User: One leucine on my target, Migration and invasion enhancer 1 from Culicidae, is surrounded by side chains of my nanobody.

Target: MENIVKNENINVTPQTRVEIEYCNICNSKPQCLELATIIRERIPDAEVVCRSGRRGSFEVQINDTLVHSKLSSLAFPDYEQVVENVRNAKEGRPVQTVAQQPITECVVQ

Starting nanobody: EVQLVESGGGLVQPGGSLTLSCAASGFTSTIDIMAWYRQAPGKKRELVAGVFSNGDPFYMDSVKGRFTISRDNAKNSVYLQMNSLRAEDTAVYYCAALDRLNPHKAYWGQGTLVTVSS

Folding the sequences together gives this model.
């Protein structure tokens, strides 16, 4: 099921916070710095913090909302999808979690 | 493309042991991480353990000390030795792999059922 984000005029703070937990032992710091650079280029007033953490992690939070989890999916995030979620958060729209289950459970008897 | 095939699931009594195996085939030379995930009925899929190409493992706290992951790069295979099994370990166990060249999409196996029941 795809979320359709309506354009609502919601007052937002001028600063959107992005925290990225990465696995230092995995040598994932370069991926974090690359994503941070892309976010800052596209959304200059976003605050982006790369922080080393758990083994196997690459966990992206936007304003404390988890939008991607490598611990859940093994994969790194799609960088363009992360940028769009940061833009949505800046503009007061709901963010799509990358960990949400895209497969609709259909019960057919 | 990479194909993953799990084996070794089954029924085991609490306190018992079981070894899961996962063989990767296809274009495997750039696989960075191989991992085991599990999904119990009604629960979200969760990481159990992973291993990097250099053999370094990592584990979730709930299985540390009971499970051991290992990797044989010559056979493109990963193994999960499960000891001291508990009913809470009952789940479908999935092998997963991350290719360094396509890191935004993991490969997944079909899963193997582990049932821990007295």

Model: That is Leu74, numbering each chain sequentially rather than by an antibody scheme. The binder's Ile33, Ala35, Tyr37, Leu98 and Ala106 enclose it. All structures and binding effects here are computed, not measured.

User: Where does lysine in place of the binder's Phe58 land relative to the start?

Model: Far below it, by prediction. This CDR2 ring rests on the target's Arg55 and Gly56, and the mutant has no reliable pose. Lysine may repel the arginine.

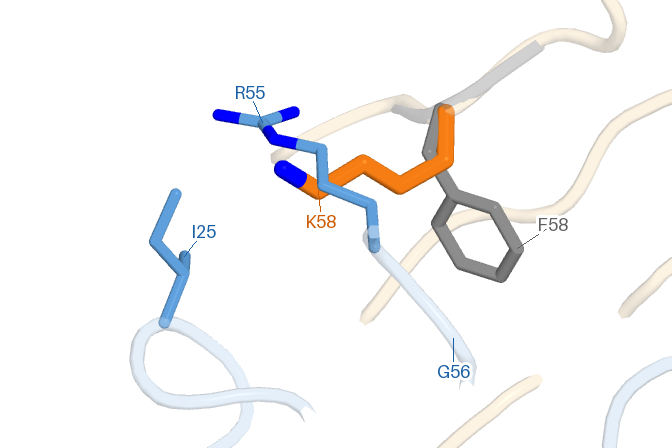
Lysine (orange) in place of Phe58 (gray), overlaid on the earlier pose, with target Ile25, Arg55 and Gly56 (blue). Here and below, any dashes link polar atoms that lie close in one sampled model; only those that persist from model to model count as bonds in the text.

User: Does phenylalanine in place of Ala35 improve binding?

Model: No, predicted binding declines sharply. This CDR1 alanine sits against target Leu74, probably leaving no room for a ring, and no convincing complex emerges.

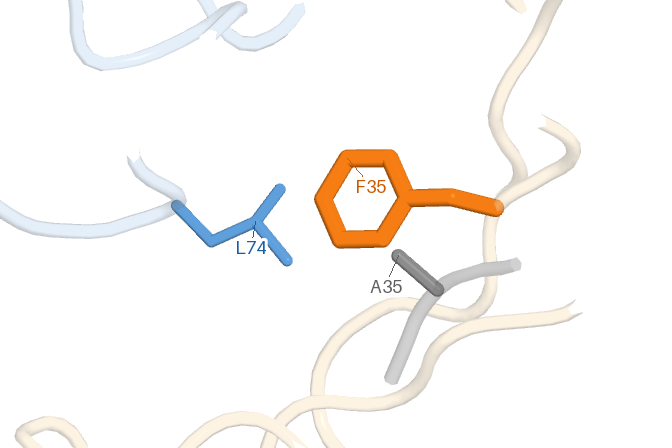
Phenylalanine in place of Ala35, with target Leu74.

User: Is glutamate in place of Leu98 better, worse or a tie?

Model: Better, as modelled, so it becomes the parent sequence. This CDR3 position gives up the target's Ala75 and Phe76, keeps Leu74 and gains a salt bridge with Lys70, the likely benefit. The pose shifts, bringing binder Phe52 against target Arg55.

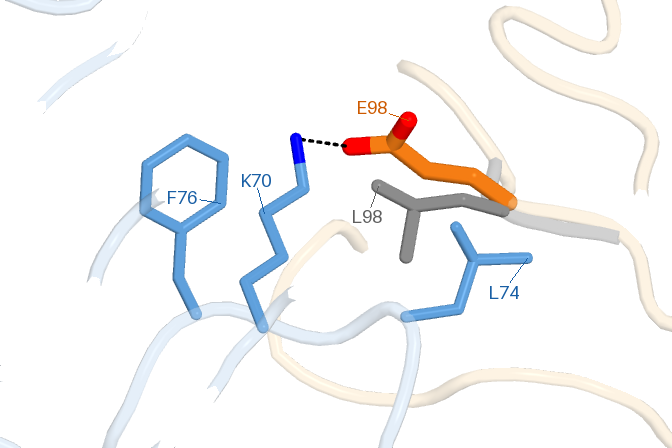
Glutamate in place of Leu98, overlaid in the new pose, with target Lys70, Leu74 and Phe76.

User: Which way does proline in place of Ala106 shift affinity?

Model: Downward, by prediction. This CDR3 swap keeps target Leu74 and adds Ala75, while binder Leu47 loses target Ile103. Proline's rigidity may strain the loop.

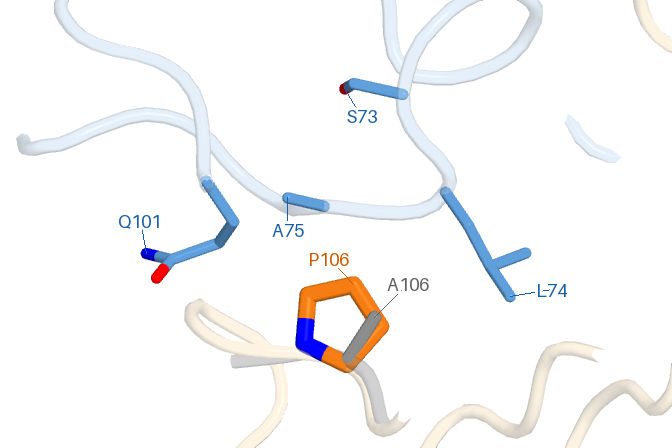
Proline in place of Ala106, overlaid in the new pose, with target Leu74 and Ala75.

User: Where does glutamine in place of Glu98 land?

Model: Far below the parent sequence, as computed. Glutamine still touches target Leu74 and hydrogen-bonds to its backbone, but the salt bridge goes and the pose moves. Since the shapes are similar, charge probably matters.

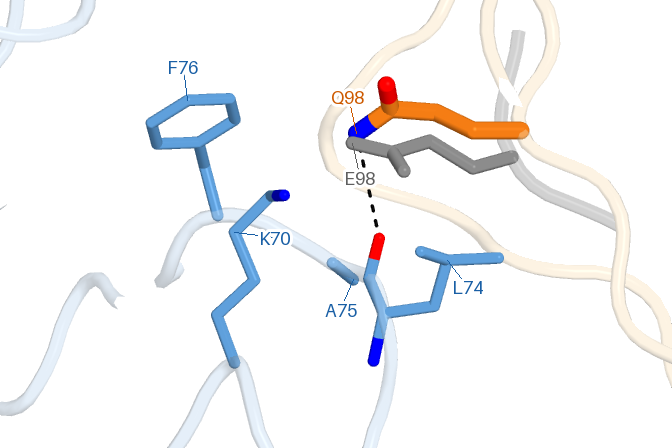
Glutamine in place of Glu98, with target Lys70 and Leu74.

User: Does leucine in place of Asp56 improve binding?

Model: Yes, predicted binding improves, making this the parent sequence. In CDR2, aspartate only grazes target Arg55, while leucine also brushes Ile25, plausibly a better match for a nonpolar side chain. Elsewhere, binder His104 gains contact with target Tyr79.

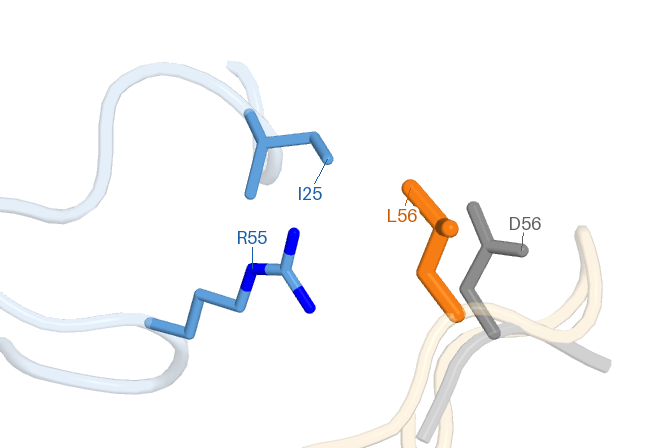
Leucine in place of Asp56, with target Ile25 and Arg55.

User: Better, worse or a tie for asparagine in place of His104?

Model: Far worse, by prediction. This CDR3 histidine lies against target Tyr79 and hydrogen-bonds to the backbone of Pro77. Asparagine bonds to the target backbone at Phe76 and Pro77 but loses Tyr79, and the pose shifts. Hydrogen bonds apparently cannot replace the ring's packing.

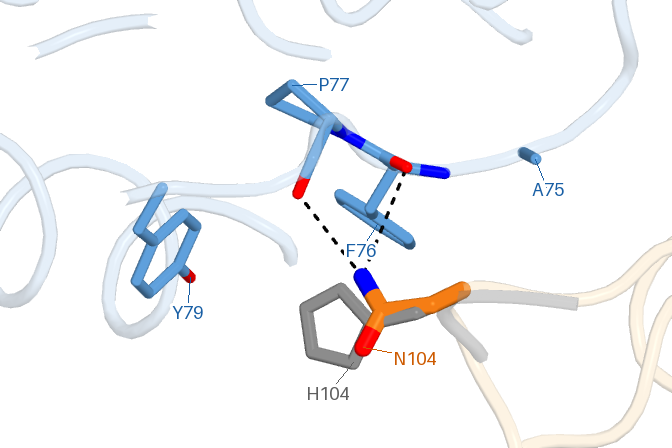
Asparagine in place of His104, with target Phe76, Pro77 and Tyr79.

User: Which way does glutamine in place of Phe52 move affinity?

Model: Steeply downward, as modelled. This CDR2 ring covers the target's Cys23, Ile25, Cys26 and Arg55. Glutamine keeps only Cys26, and the binder repositions. The largely nonpolar patch probably suits an amide poorly.

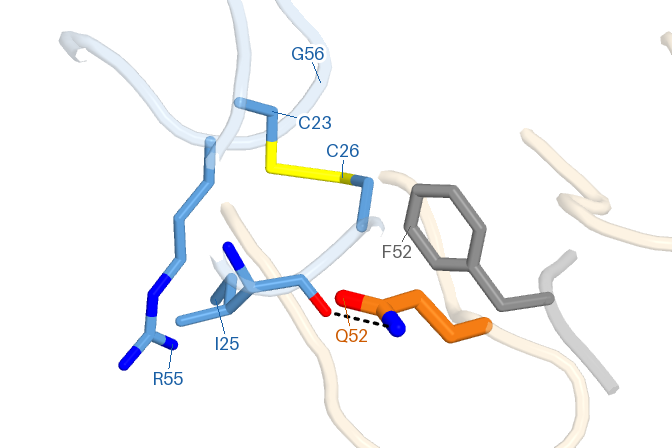
Glutamine in place of Phe52, with target Cys23, Ile25, Cys26 and Arg55.

User: Where does isoleucine in place of Glu98 rank?

Model: Far below the parent sequence, by prediction. Isoleucine touches the target's Leu74 and Ala75 but cannot pair with Lys70, the likely cost. Binder Phe52 also loses the target's Cys23 and Ile25.

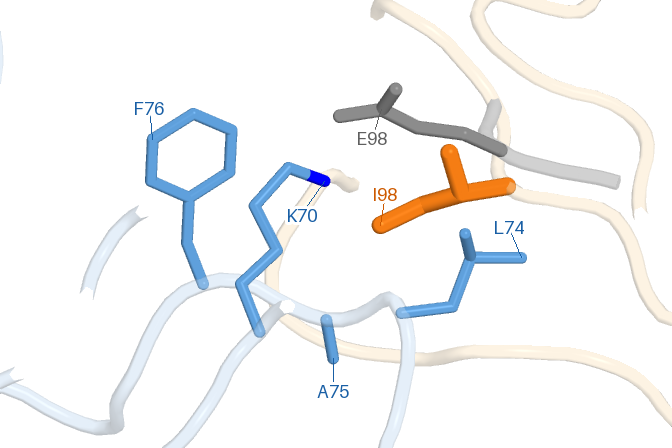
Isoleucine in place of Glu98, with target Lys70, Leu74 and Ala75.

User: Does leucine in place of Phe52 improve binding?

Model: Yes, computed binding improves, and this mutant becomes the parent sequence. Leucine keeps the target's Ile25 and Cys26 while releasing Cys23 and Arg55. It preserves the nonpolar character, though the contacts alone don't explain the gain.

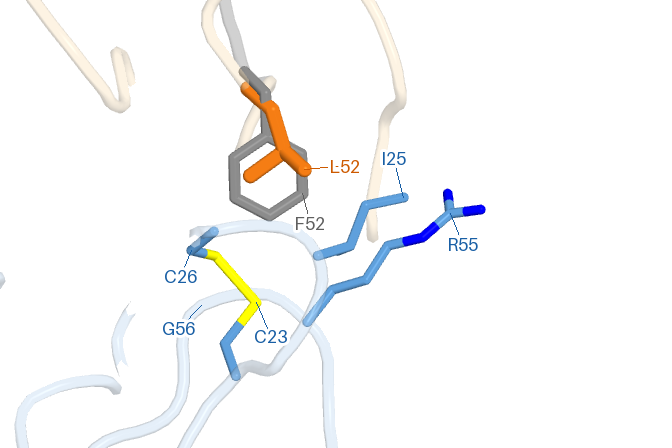
Leucine in place of Phe52, with target Cys23, Ile25, Cys26 and Arg55.

User: Is restoring leucine in place of Glu98 better, worse or a tie?

Model: Far worse, as predicted. Leucine meets the target's Leu74 and Phe76 but forfeits the Lys70 salt bridge. The pose shifts, and the binder's Leu52, Leu56 and His104 each lose packing, suggesting that the charge pair positions the wider interface.

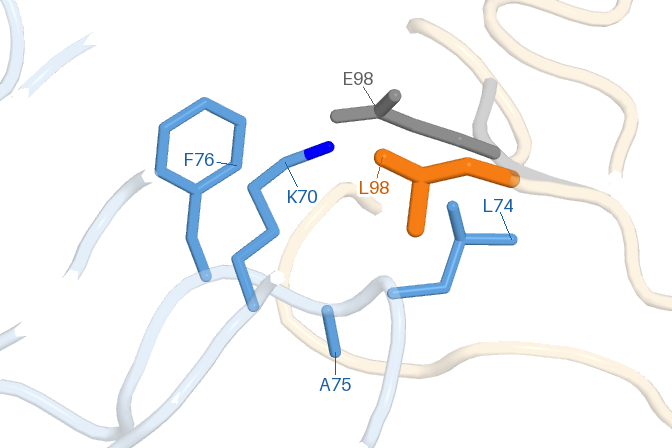
Leucine in place of Glu98, with target Lys70, Leu74 and Phe76.

User: Which way does tyrosine in place of His104 shift affinity?

Model: Neither way: expected affinity is about the same, so the parent sequence stays. Both rings lie against the target's Phe76 and Tyr79, with tyrosine hydrogen-bonding to Tyr79 instead of the Pro77 backbone. The shared packing seems to matter most.

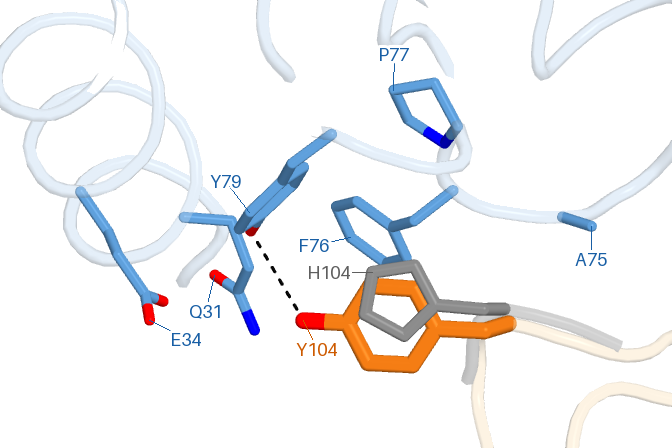
Tyrosine in place of His104, with target Phe76, Pro77 and Tyr79.

User: Where does proline in place of His104 land?

Model: Far below the parent sequence, by prediction, with no dependable pose. Proline offers neither an aromatic face for the target's Phe76 and Tyr79 nor a hydrogen-bond donor for Pro77, and may distort CDR3.

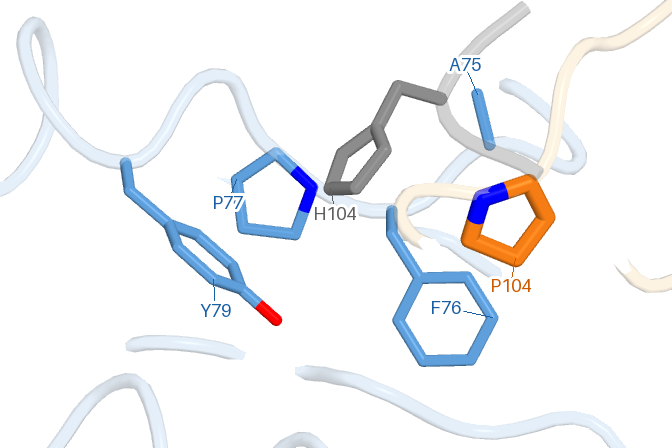
Proline in place of His104, overlaid on the earlier pose, with target Phe76, Pro77 and Tyr79.

User: Does restoring aspartate in place of Leu56 improve binding?

Model: No, modelled binding declines. Aspartate keeps target Arg55 but loses Ile25, and binder His104 loses target Phe76. Reaching Ile25 appears more useful than putting a negative charge near the arginine.

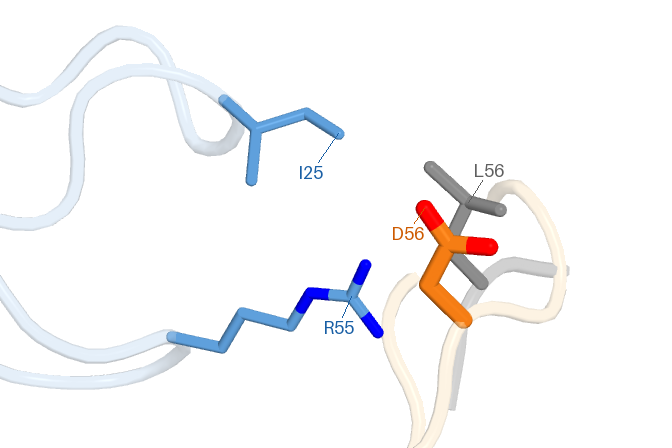
Aspartate in place of Leu56, with target Ile25 and Arg55.

User: Better, worse or a tie for tryptophan in place of Ala97?

Model: Far worse, as computed. This CDR3 alanine only skims target Leu74, and the mutant cannot be placed with confidence. Tryptophan is probably too bulky here.

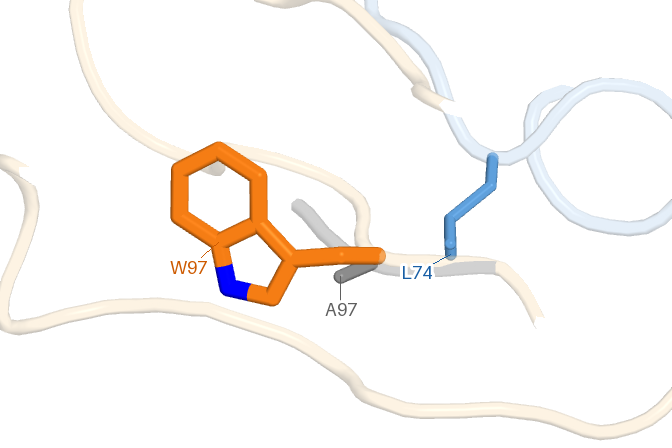
Tryptophan in place of Ala97, overlaid on the earlier pose, with target Leu74.

User: Which way does glutamine in place of Asn54 move affinity?

Model: Neither way appreciably, by prediction, so the swap is not kept. This CDR2 asparagine hardly reaches target Ile25. The longer glutamine hydrogen-bonds to that residue's backbone, perhaps merely replacing a bond to water.

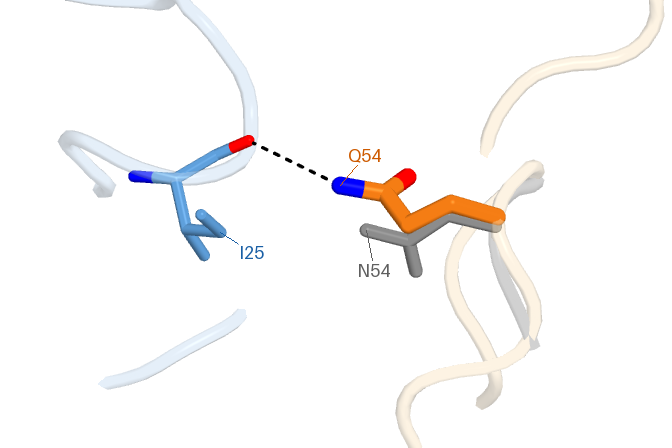
Glutamine in place of Asn54, with target Ile25.

User: Which design is best overall, and what does this target want?

Model: The best carries leucine in place of Phe52, leucine in place of Asp56 and glutamate in place of Leu98. It is predicted to bind far better than the start, with a confidently modelled interface.

Final nanobody: EVQLVESGGGLVQPGGSLTLSCAASGFTSTIDIMAWYRQAPGKKRELVAGVLSNGLPFYMDSVKGRFTISRDNAKNSVYLQMNSLRAEDTAVYYCAAEDRLNPHKAYWGQGTLVTVSS

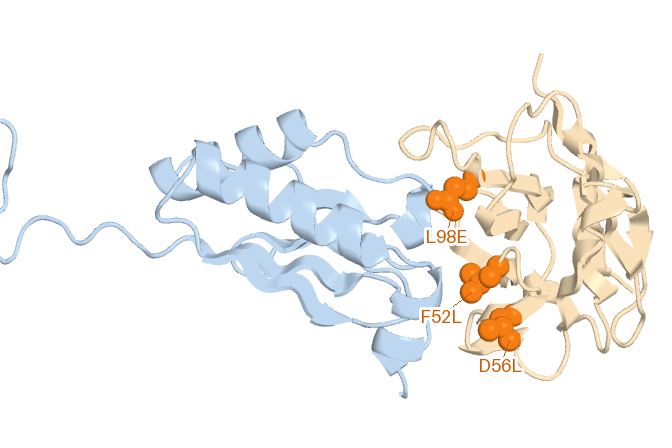
The final complex, with the target pale blue, the binder pale orange and side chains that differ from the start as orange spheres.

The predictions favor a negative charge at binder position 98 to pair with target Lys70, leucines at 52 and 56 around target Ile25, and an aromatic ring at 104, histidine or tyrosine, against the target's Phe76 and Tyr79. They also favor keeping binder Phe58 over the target's Arg55 and Gly56, and alanines at 35, 97 and 106 near target Leu74. The binder's Tyr37, Pro57 and Pro103 hydrogen-bond to the target backbone, and its Ile33 and Trp108 add packing, though no swap tests these.

They disfavor bulky rings at 35 and 97, uncharged residues at 98, amides at 52 and 104, aspartate at 56, lysine at 58, and proline at 104 or 106.